# Side-chain swaps in an antibody Fv against FliS

The target is the flagellar export chaperone FliS from Planctomycetota.

Target sequence: MKGLETYQENTIITQSPGRIVVMLYDGAIKFLRYAITEMQAGNHEEKAKYMNKAEDIITELDTVLDMETGGEIAVNLRALYTFMIKNIHEGNIKKDPTKLEEVIKLLEELNQSWKAITN

Starting Fv, with heavy and light chains each numbered sequentially: VH: QVQLVESGGGVVQPGRSLRLSCAASGFTFSSYKMHWVRQAPGKGLEWVAVIFRDGALIYYADSVKGRFTISRDNSKNTLYLQMNSLRAEDTAVYYCARQEGYRGSRGGGIGIWGQGTMVTVSS VL: DIQMTQSPSTLSASVGDRVTITCRASQSVNDLLAWYQQKPGKAPKLLIYKASTLQSGVPLRFSGSGSGTEFTLTISSLQPDDFATYYCQQIKLGATFGQGTKVEIK

A model of the two together, with the target as the first chain:
Amino acid sequence: MKGLETYQENTIITQSPGRIVVMLYDGAIKFLRYAITEMQAGNHEEKAKYMNKAEDIITELDTVLDMETGGEIAVNLRALYTFMIKNIHEGNIKKDPTKLEEVIKLLEELNQSWKAITN
Amino acid sequence: QVQLVESGGGVVQPGRSLRLSCAASGFTFSSYKMHWVRQAPGKGLEWVAVIFRDGALIYYADSVKGRFTISRDNSKNTLYLQMNSLRAEDTAVYYCARQEGYRGSRGGGIGIWGQGTMVTVSS
Amino acid sequence: DIQMTQSPSTLSASVGDRVTITCRASQSVNDLLAWYQQKPGKAPKLLIYKASTLQSGVPLRFSGSGSGTEFTLTISSLQPDDFATYYCQQIKLGATFGQGTKVEIK
Repeated sequence: MKGLETYQENTIITQSPGRIVVMLYDGAIKFLRYAITEMQAGNHEEKAKYMNKAEDIITELDTVLDMETGGEIAVNLRALYTFMIKNIHEGNIKKDPTKLEEVIKLLEELNQSWKAITN
Repeated sequence: QVQLVESGGGVVQPGRSLRLSCAASGFTFSSYKMHWVRQAPGKGLEWVAVIFRDGALIYYADSVKGRFTISRDNSKNTLYLQMNSLRAEDTAVYYCARQEGYRGSRGGGIGIWGQGTMVTVSS
Repeated sequence: DIQMTQSPSTLSASVGDRVTITCRASQSVNDLLAWYQQKPGKAPKLLIYKASTLQSGVPLRFSGSGSGTEFTLTISSLQPDDFATYYCQQIKLGATFGQGTKVEIK
């Protein structure tokens, strides 16, 4: 993923904020799958690059949460993103792809909810 | 010692291109988000662009979107700004800047700035 | 881009005065706001990040408060070194700056 452009909230709102979130989830899932592939191939330098890319995307999802008006949903999402970052780090340290697969599963479930809303 | 040194500024005609470089030293360059920030003479600060650690995410200010490209080479500890289709309003000192927050951690401000390089766009 | 509006644009004060600068965001930026000081011919200096956290080495007379859309930088007792221009910056979506507040000698 080349990276995402950010503009004033009006531009994001006009183009559906949910579509921007879906793009971030898709990117994170993609990079985590690449990381698993590289881990299984023993390519630890490439694995680390993809894990960093995924971590940056999940951290960005956390950063853009509307904690002021998002209520309990925002709090719960922040807790899930925190869990995801922890699992990525553990998966890296222990070379355990199941930790990354847990994160992918959560992202896929959340992404389905976002896609349903952005239709 | 942590240091950022910009280069590549100069005087160019409107419509031309210029590439800025920023050499980083004294820290693990690949672990930080990097920014370009500009300031026209006598004016305020204007954020230009940010690039995340391994380039997964890039954001541009609307004023430069489509004309400027931020990039980085982590093996050379260097940040770049390719500026195309330059306009008079792009005249500014351009700062290379490091956002605080090792490994892209949330919420840090821009704590490390270069000295800036001057770009003048005039006929 | 999230619009950041500072007030006042210029403020005259004497050494020892309490100075307050306000920054308003066009939408919530949570606590993801930073304050900078800049003197002529110099790069900006980070004072505060996450709305209220003081950067290392910044004097305790500087403080920040607020969240969401309204933020305040306070200098409790203005010193000669504090005459400068101050900028707020949101770092939630992109990294946009306010237009600046110049603090001048009265």

All structures and binding changes described here are computed predictions, not measurements.

## 1. Heavy F52R, heavy A56Y and light I91M

Heavy F52 rests against target D56 and E60, heavy A56 meets target K53, and light I91 grazes target T63. The mutant is predicted to bind far less tightly than the running best, here the starting design. It cannot be placed reliably on the target. Larger heavy-chain residues may crowd the helix, but no single swap can be blamed.

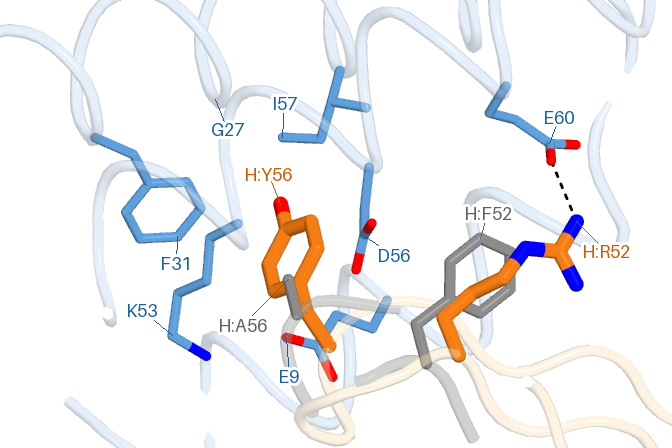
Heavy A56Y and F52R near target K53, D56 and E60, with old side chains gray, new ones orange and target residues blue. Dashes in these pictures mark polar contacts in a single prediction; the discussion ignores those that don't recur across predictions.

## 2. Heavy D54L, light L32F and light L93V

Heavy D54 hydrogen-bonds to target N52 and, through its backbone, to K53. Light L32 lies against target T63, and light L93 skims V64. Together, the swaps sharply decrease predicted affinity, leaving no dependable binding geometry. Leucine cannot make aspartate's side-chain hydrogen bond, although the light-chain swaps may matter as much.

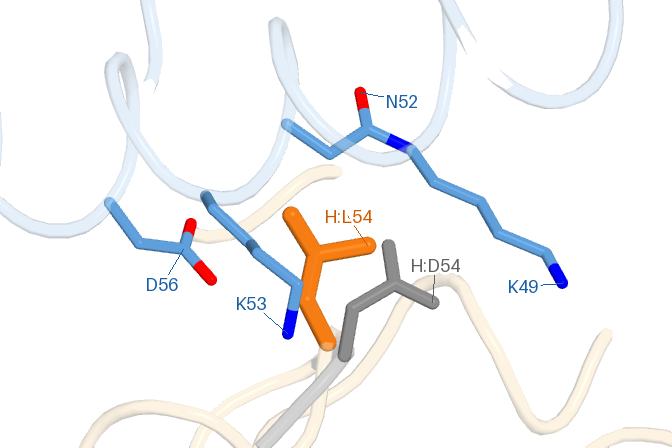
Heavy D54L, overlaid on the earlier pose, beside target N52, K53 and D56.

## 3. Light K92F

Light K92 leans on target V64. The predicted result for K92F is worse binding. Phenylalanine still meets V64, but the Fv moves. Heavy K33 gains a salt bridge to target E60 and light N30 reaches V64 and D66, while heavy Y59 loses its hydrogen bond to E60 and heavy R53 and D54 lose packing against target N52 and K53. The rigid ring may fit only at the heavy chain's expense.

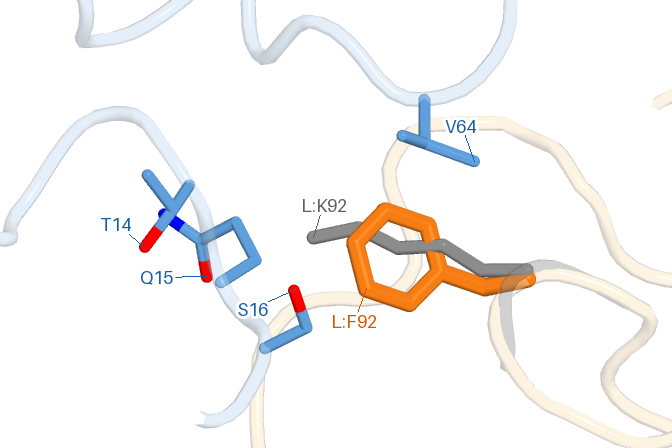
Light K92F near target V64, with the old binder overlaid on the new pose.

## 4. Heavy A56S, heavy Y59D and light K92S

Heavy A56 touches target K53, heavy Y59 lies against and hydrogen-bonds to target E60, and light K92 meets target V64. Against the running best, this mutant is predicted to be much weaker, and its placement is uncertain. Aspartate near E60 could be repelled, and serine offers V64 little surface, but these effects cannot be separated.

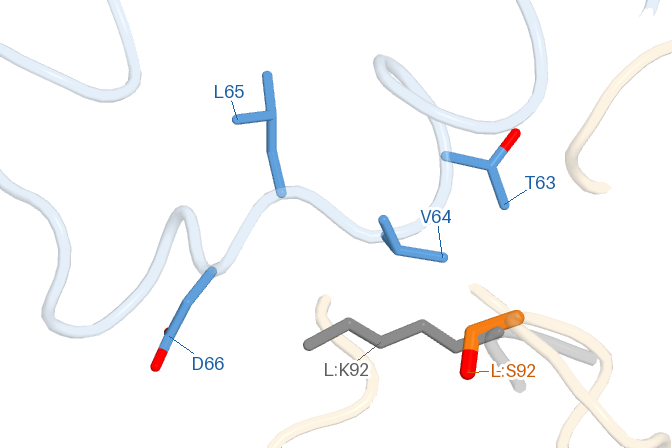
Light K92S, overlaid on the earlier pose, near target T63, V64 and L65.

## 5. Heavy G55E

Heavy G55 makes only glancing contact with target K53. The G55E mutant is expected to bind about as strongly as the running best, which stays unchanged. Glutamate also just brushes K53, forming no salt bridge, while a repositioning brings heavy Y59 and K65 against target I12 and I13. Position 55 seems peripheral enough to accept a side chain without profiting from it.

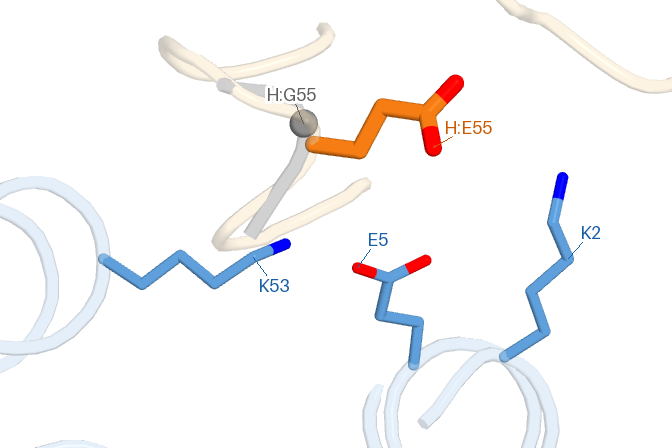
Heavy G55E with target K2, E5 and K53.

## 6. Heavy Y59L

Heavy Y59 offers target E60 both a packing surface and a hydrogen bond. The Y59L complex is predicted to be less tight than the running best. Leucine finds no consistent partner. As the Fv resettles, heavy A56 reaches target I57, but packing against target N52, M67 and E68 is lost. Tyrosine's reach and hydroxyl probably help hold the binder in register.

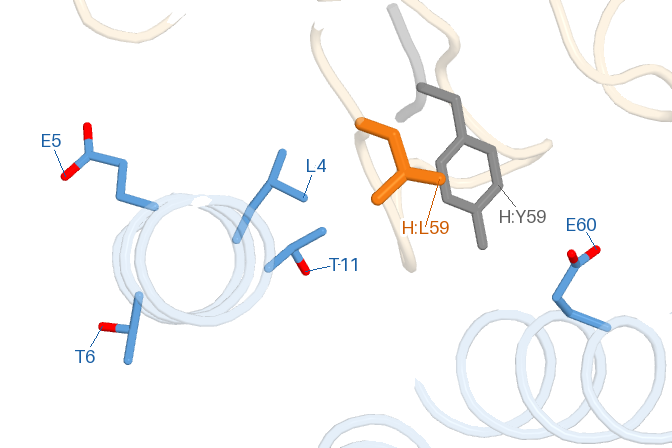
Heavy Y59L with target T6, T11 and E60.

## 7. Heavy D54S

Heavy D54 hydrogen-bonds to target N52 and K53, close to the acidic target D56. The D54S swap increases predicted affinity and gives a new running best. Serine nestles against N52 and K53, keeps the backbone bond to K53, and hydrogen-bonds to D56 through both side chain and backbone. A small neutral donor plausibly suits D56 better than another carboxylate. Elsewhere, heavy R106 trades its salt bridge with target D62 for a bond to the T63 backbone, and light N30 shifts toward target V64 and D66.

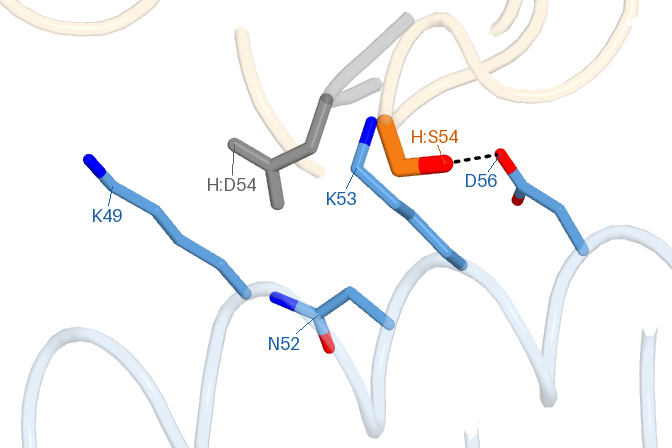
Heavy D54S with target N52, K53 and D56.

## 8. Heavy F52V, heavy G55R and light L32G

In the D54S background, heavy F52 covers target D56 and E60, heavy G55 grazes target T6 and D56, and light L32 meets target T63. The prediction for this trio is better binding, and all three swaps join the running best. Valine keeps the D56 contact, arginine only skims target E5 and T6, and glycine makes no lasting contact.

The gains appear elsewhere. Heavy Y59 reaches target I12, heavy R103 hydrogen-bonds to N52, and heavy R106 recovers its D62 salt bridge, although its T63 bond and light N30's recent contacts go. Removing bulk may let the Fv seat better, but no swap can be credited alone.

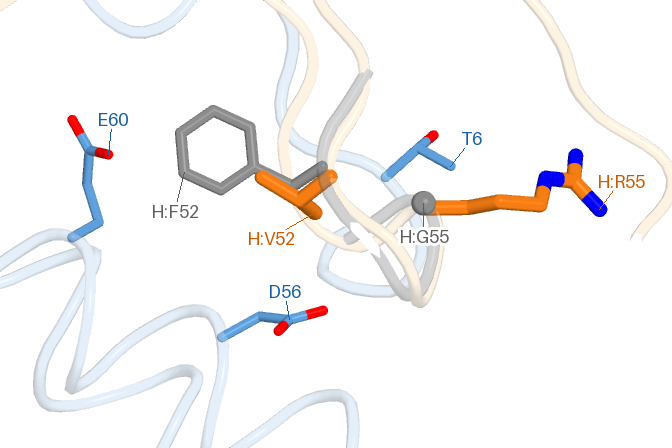
Heavy G55R and F52V with target T6, D56 and E60.

## 9. Heavy Y59F, heavy G104L and light K92E

Heavy Y59 now touches target E9, I12 and E60, hydrogen-bonding to the last. Heavy G104 brushes target T59, and light K92 meets target V64. Compared with the running best, the mutant is computed to be far weaker, with no well-defined complex. The missing hydroxyl, a crowded loop or new negative charge facing an acidic surface could each contribute.

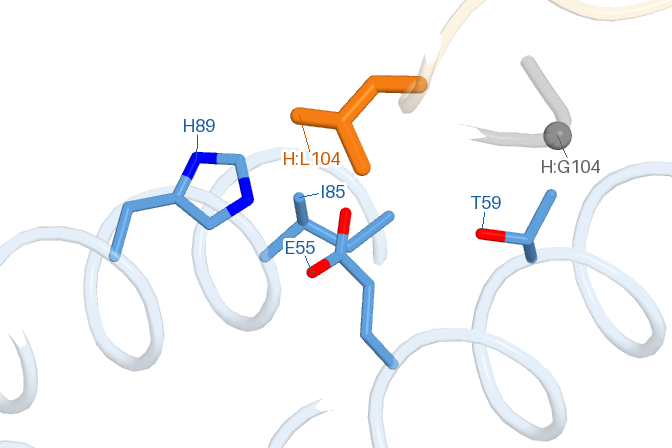
Heavy G104L, overlaid on the earlier pose, near target E55 and T59.

## 10. Light K92L

Light K92 still lies alongside target V64. The K92L mutant is predicted to bind much less strongly. Leucine meets target T63 instead. Light N30 gains contact with target D66 but loses its bond to the M67 backbone, and heavy R53 loses its bond to target N52. As with phenylalanine, hydrophobicity seems a poor substitute for lysine's flexibility and charge.

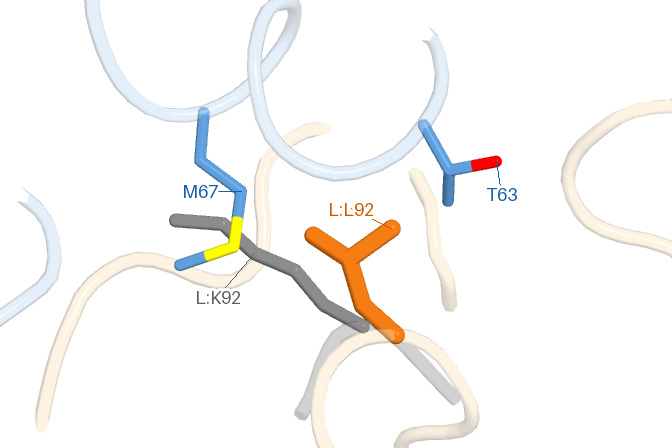
Light K92L near target T63 and M67, with the old binder overlaid on the new pose.

## 11. Heavy S54R

Heavy S54 sits against target N52 and K53 and hydrogen-bonds to K53 and D56. The S54R complex is predicted to be far less tight than the running best, and no reliable arrangement emerges. Despite the acids nearby, arginine is probably too large for this close approach, and target K53 may repel it.

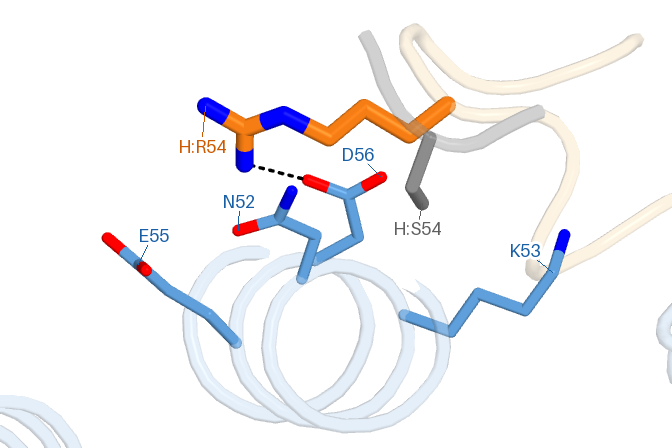
Heavy S54R with target N52, K53, E55 and D56.

## 12. Heavy I58G

Heavy I58 has only marginal contact with target Q8 and E9. The I58G swap greatly decreases predicted affinity and leaves the binding mode unresolved. Such faint contacts do not explain the loss. Glycine may instead loosen the backbone that positions heavy L57 and Y59.

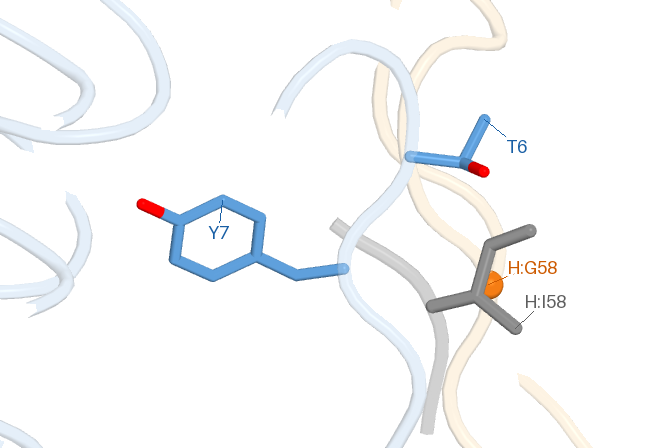
Heavy I58G, overlaid on the earlier pose, near target T6 and Y7.

## 13. Heavy I58V

The same isoleucine, at the fringe of target Q8 and E9, is shortened by one carbon. The forecast for I58V is essentially no change in binding, and the running best keeps isoleucine. Valine rests against E9, with no other contacts changing. Its branched side chain presumably preserves the support that glycine cannot give.

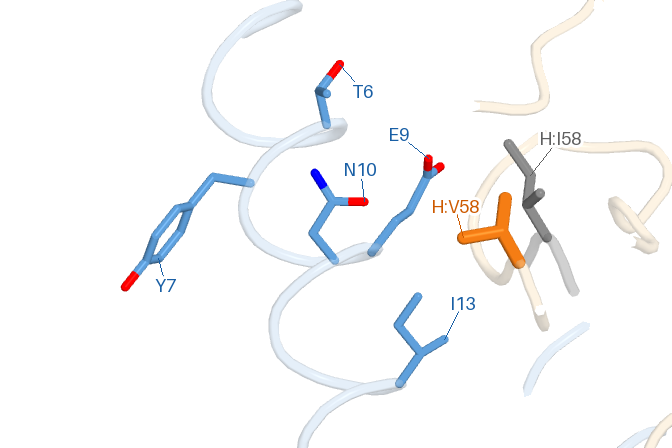
Heavy I58V with target Y7, E9 and N10.

## 14. Heavy R53Y

Heavy R53 forms salt bridges with target E55 and D56 and hydrogen-bonds to N52. Set against the running best, R53Y is predicted to be far weaker, and it has no trustworthy position on the target. Tyrosine can donate a hydrogen bond but cannot balance the paired acids, suggesting that the positive charge is an anchor.

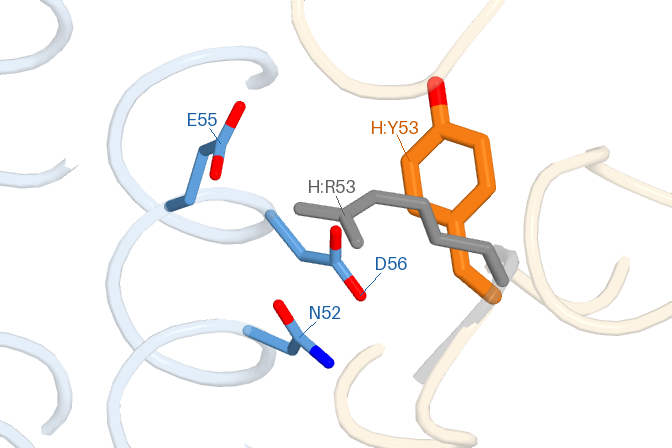
Heavy R53Y with target N52, E55 and D56.

## 15. Light N30L

Light N30 hydrogen-bonds to the backbone of target L65 and M67 and rests against M67. The N30L mutant is expected to bind much less strongly. Leucine touches target D66 and M67 but cannot supply those bonds. The Fv slides, bringing light L93 to target I20 and separating heavy R53 from N52. The asparagine amide probably pins this target loop in a way packing cannot.

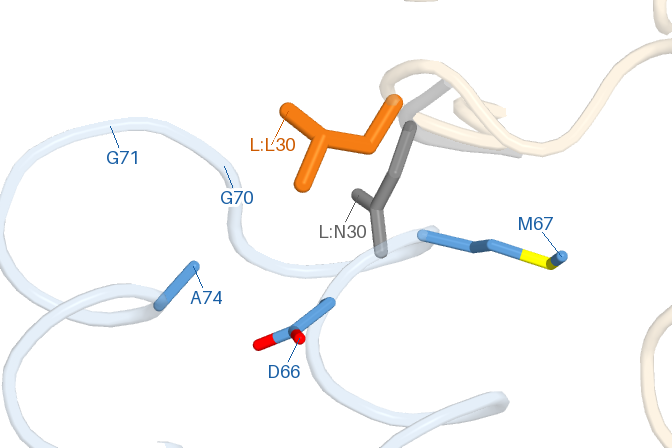
Light N30L near target D66 and M67, with the old binder overlaid on the new pose.

## The best design and what FliS favors

The overall best is mutant 8, carrying heavy F52V, D54S and G55R and light L32G. It is predicted to bind far better than the starting design, though its modelled interface is only moderately certain.

Final sequence: VH: QVQLVESGGGVVQPGRSLRLSCAASGFTFSSYKMHWVRQAPGKGLEWVAVIVRSRALIYYADSVKGRFTISRDNSKNTLYLQMNSLRAEDTAVYYCARQEGYRGSRGGGIGIWGQGTMVTVSS VL: DIQMTQSPSTLSASVGDRVTITCRASQSVNDGLAWYQQKPGKAPKLLIYKASTLQSGVPLRFSGSGSGTEFTLTISSLQPDDFATYYCQQIKLGATFGQGTKVEIK

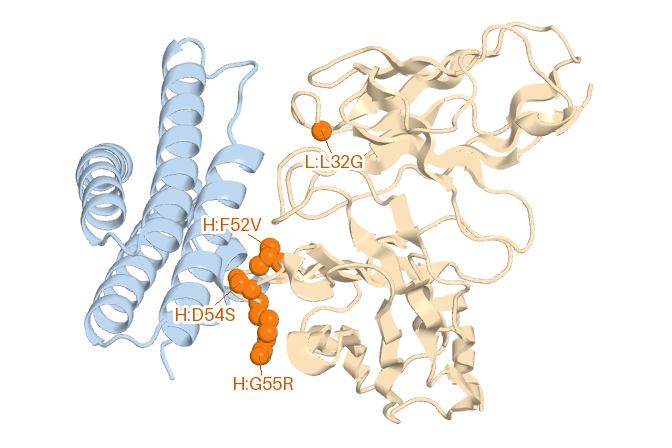
The final complex, with the target pale blue, the binder pale orange and side chains that differ from the start as orange spheres.

The predictions favor positive charge and hydrogen-bond donors along the target's acidic helical face. Heavy R53 pairs with target E55 and D56, small neutral heavy S54 bonds to D56, and heavy Y59 reaches E60. Heavy R103 and R106 add salt bridges to target E55 and D62, though neither is tested by a swap. Beside the following target loop, the light chain does best with an amide at 30 for the L65 and M67 backbone and lysine at 92 against V64.

A branched residue at heavy 58 appears to give support, while heavy 55 tolerates varied side chains. Smaller residues at heavy 52 and light 32 are favored only as tested, together with heavy G55R. The predictions argue against bulk at heavy 54, glycine at heavy 58, tyrosine in place of heavy R53, and hydrophobic replacements for heavy Y59, light N30 or light K92.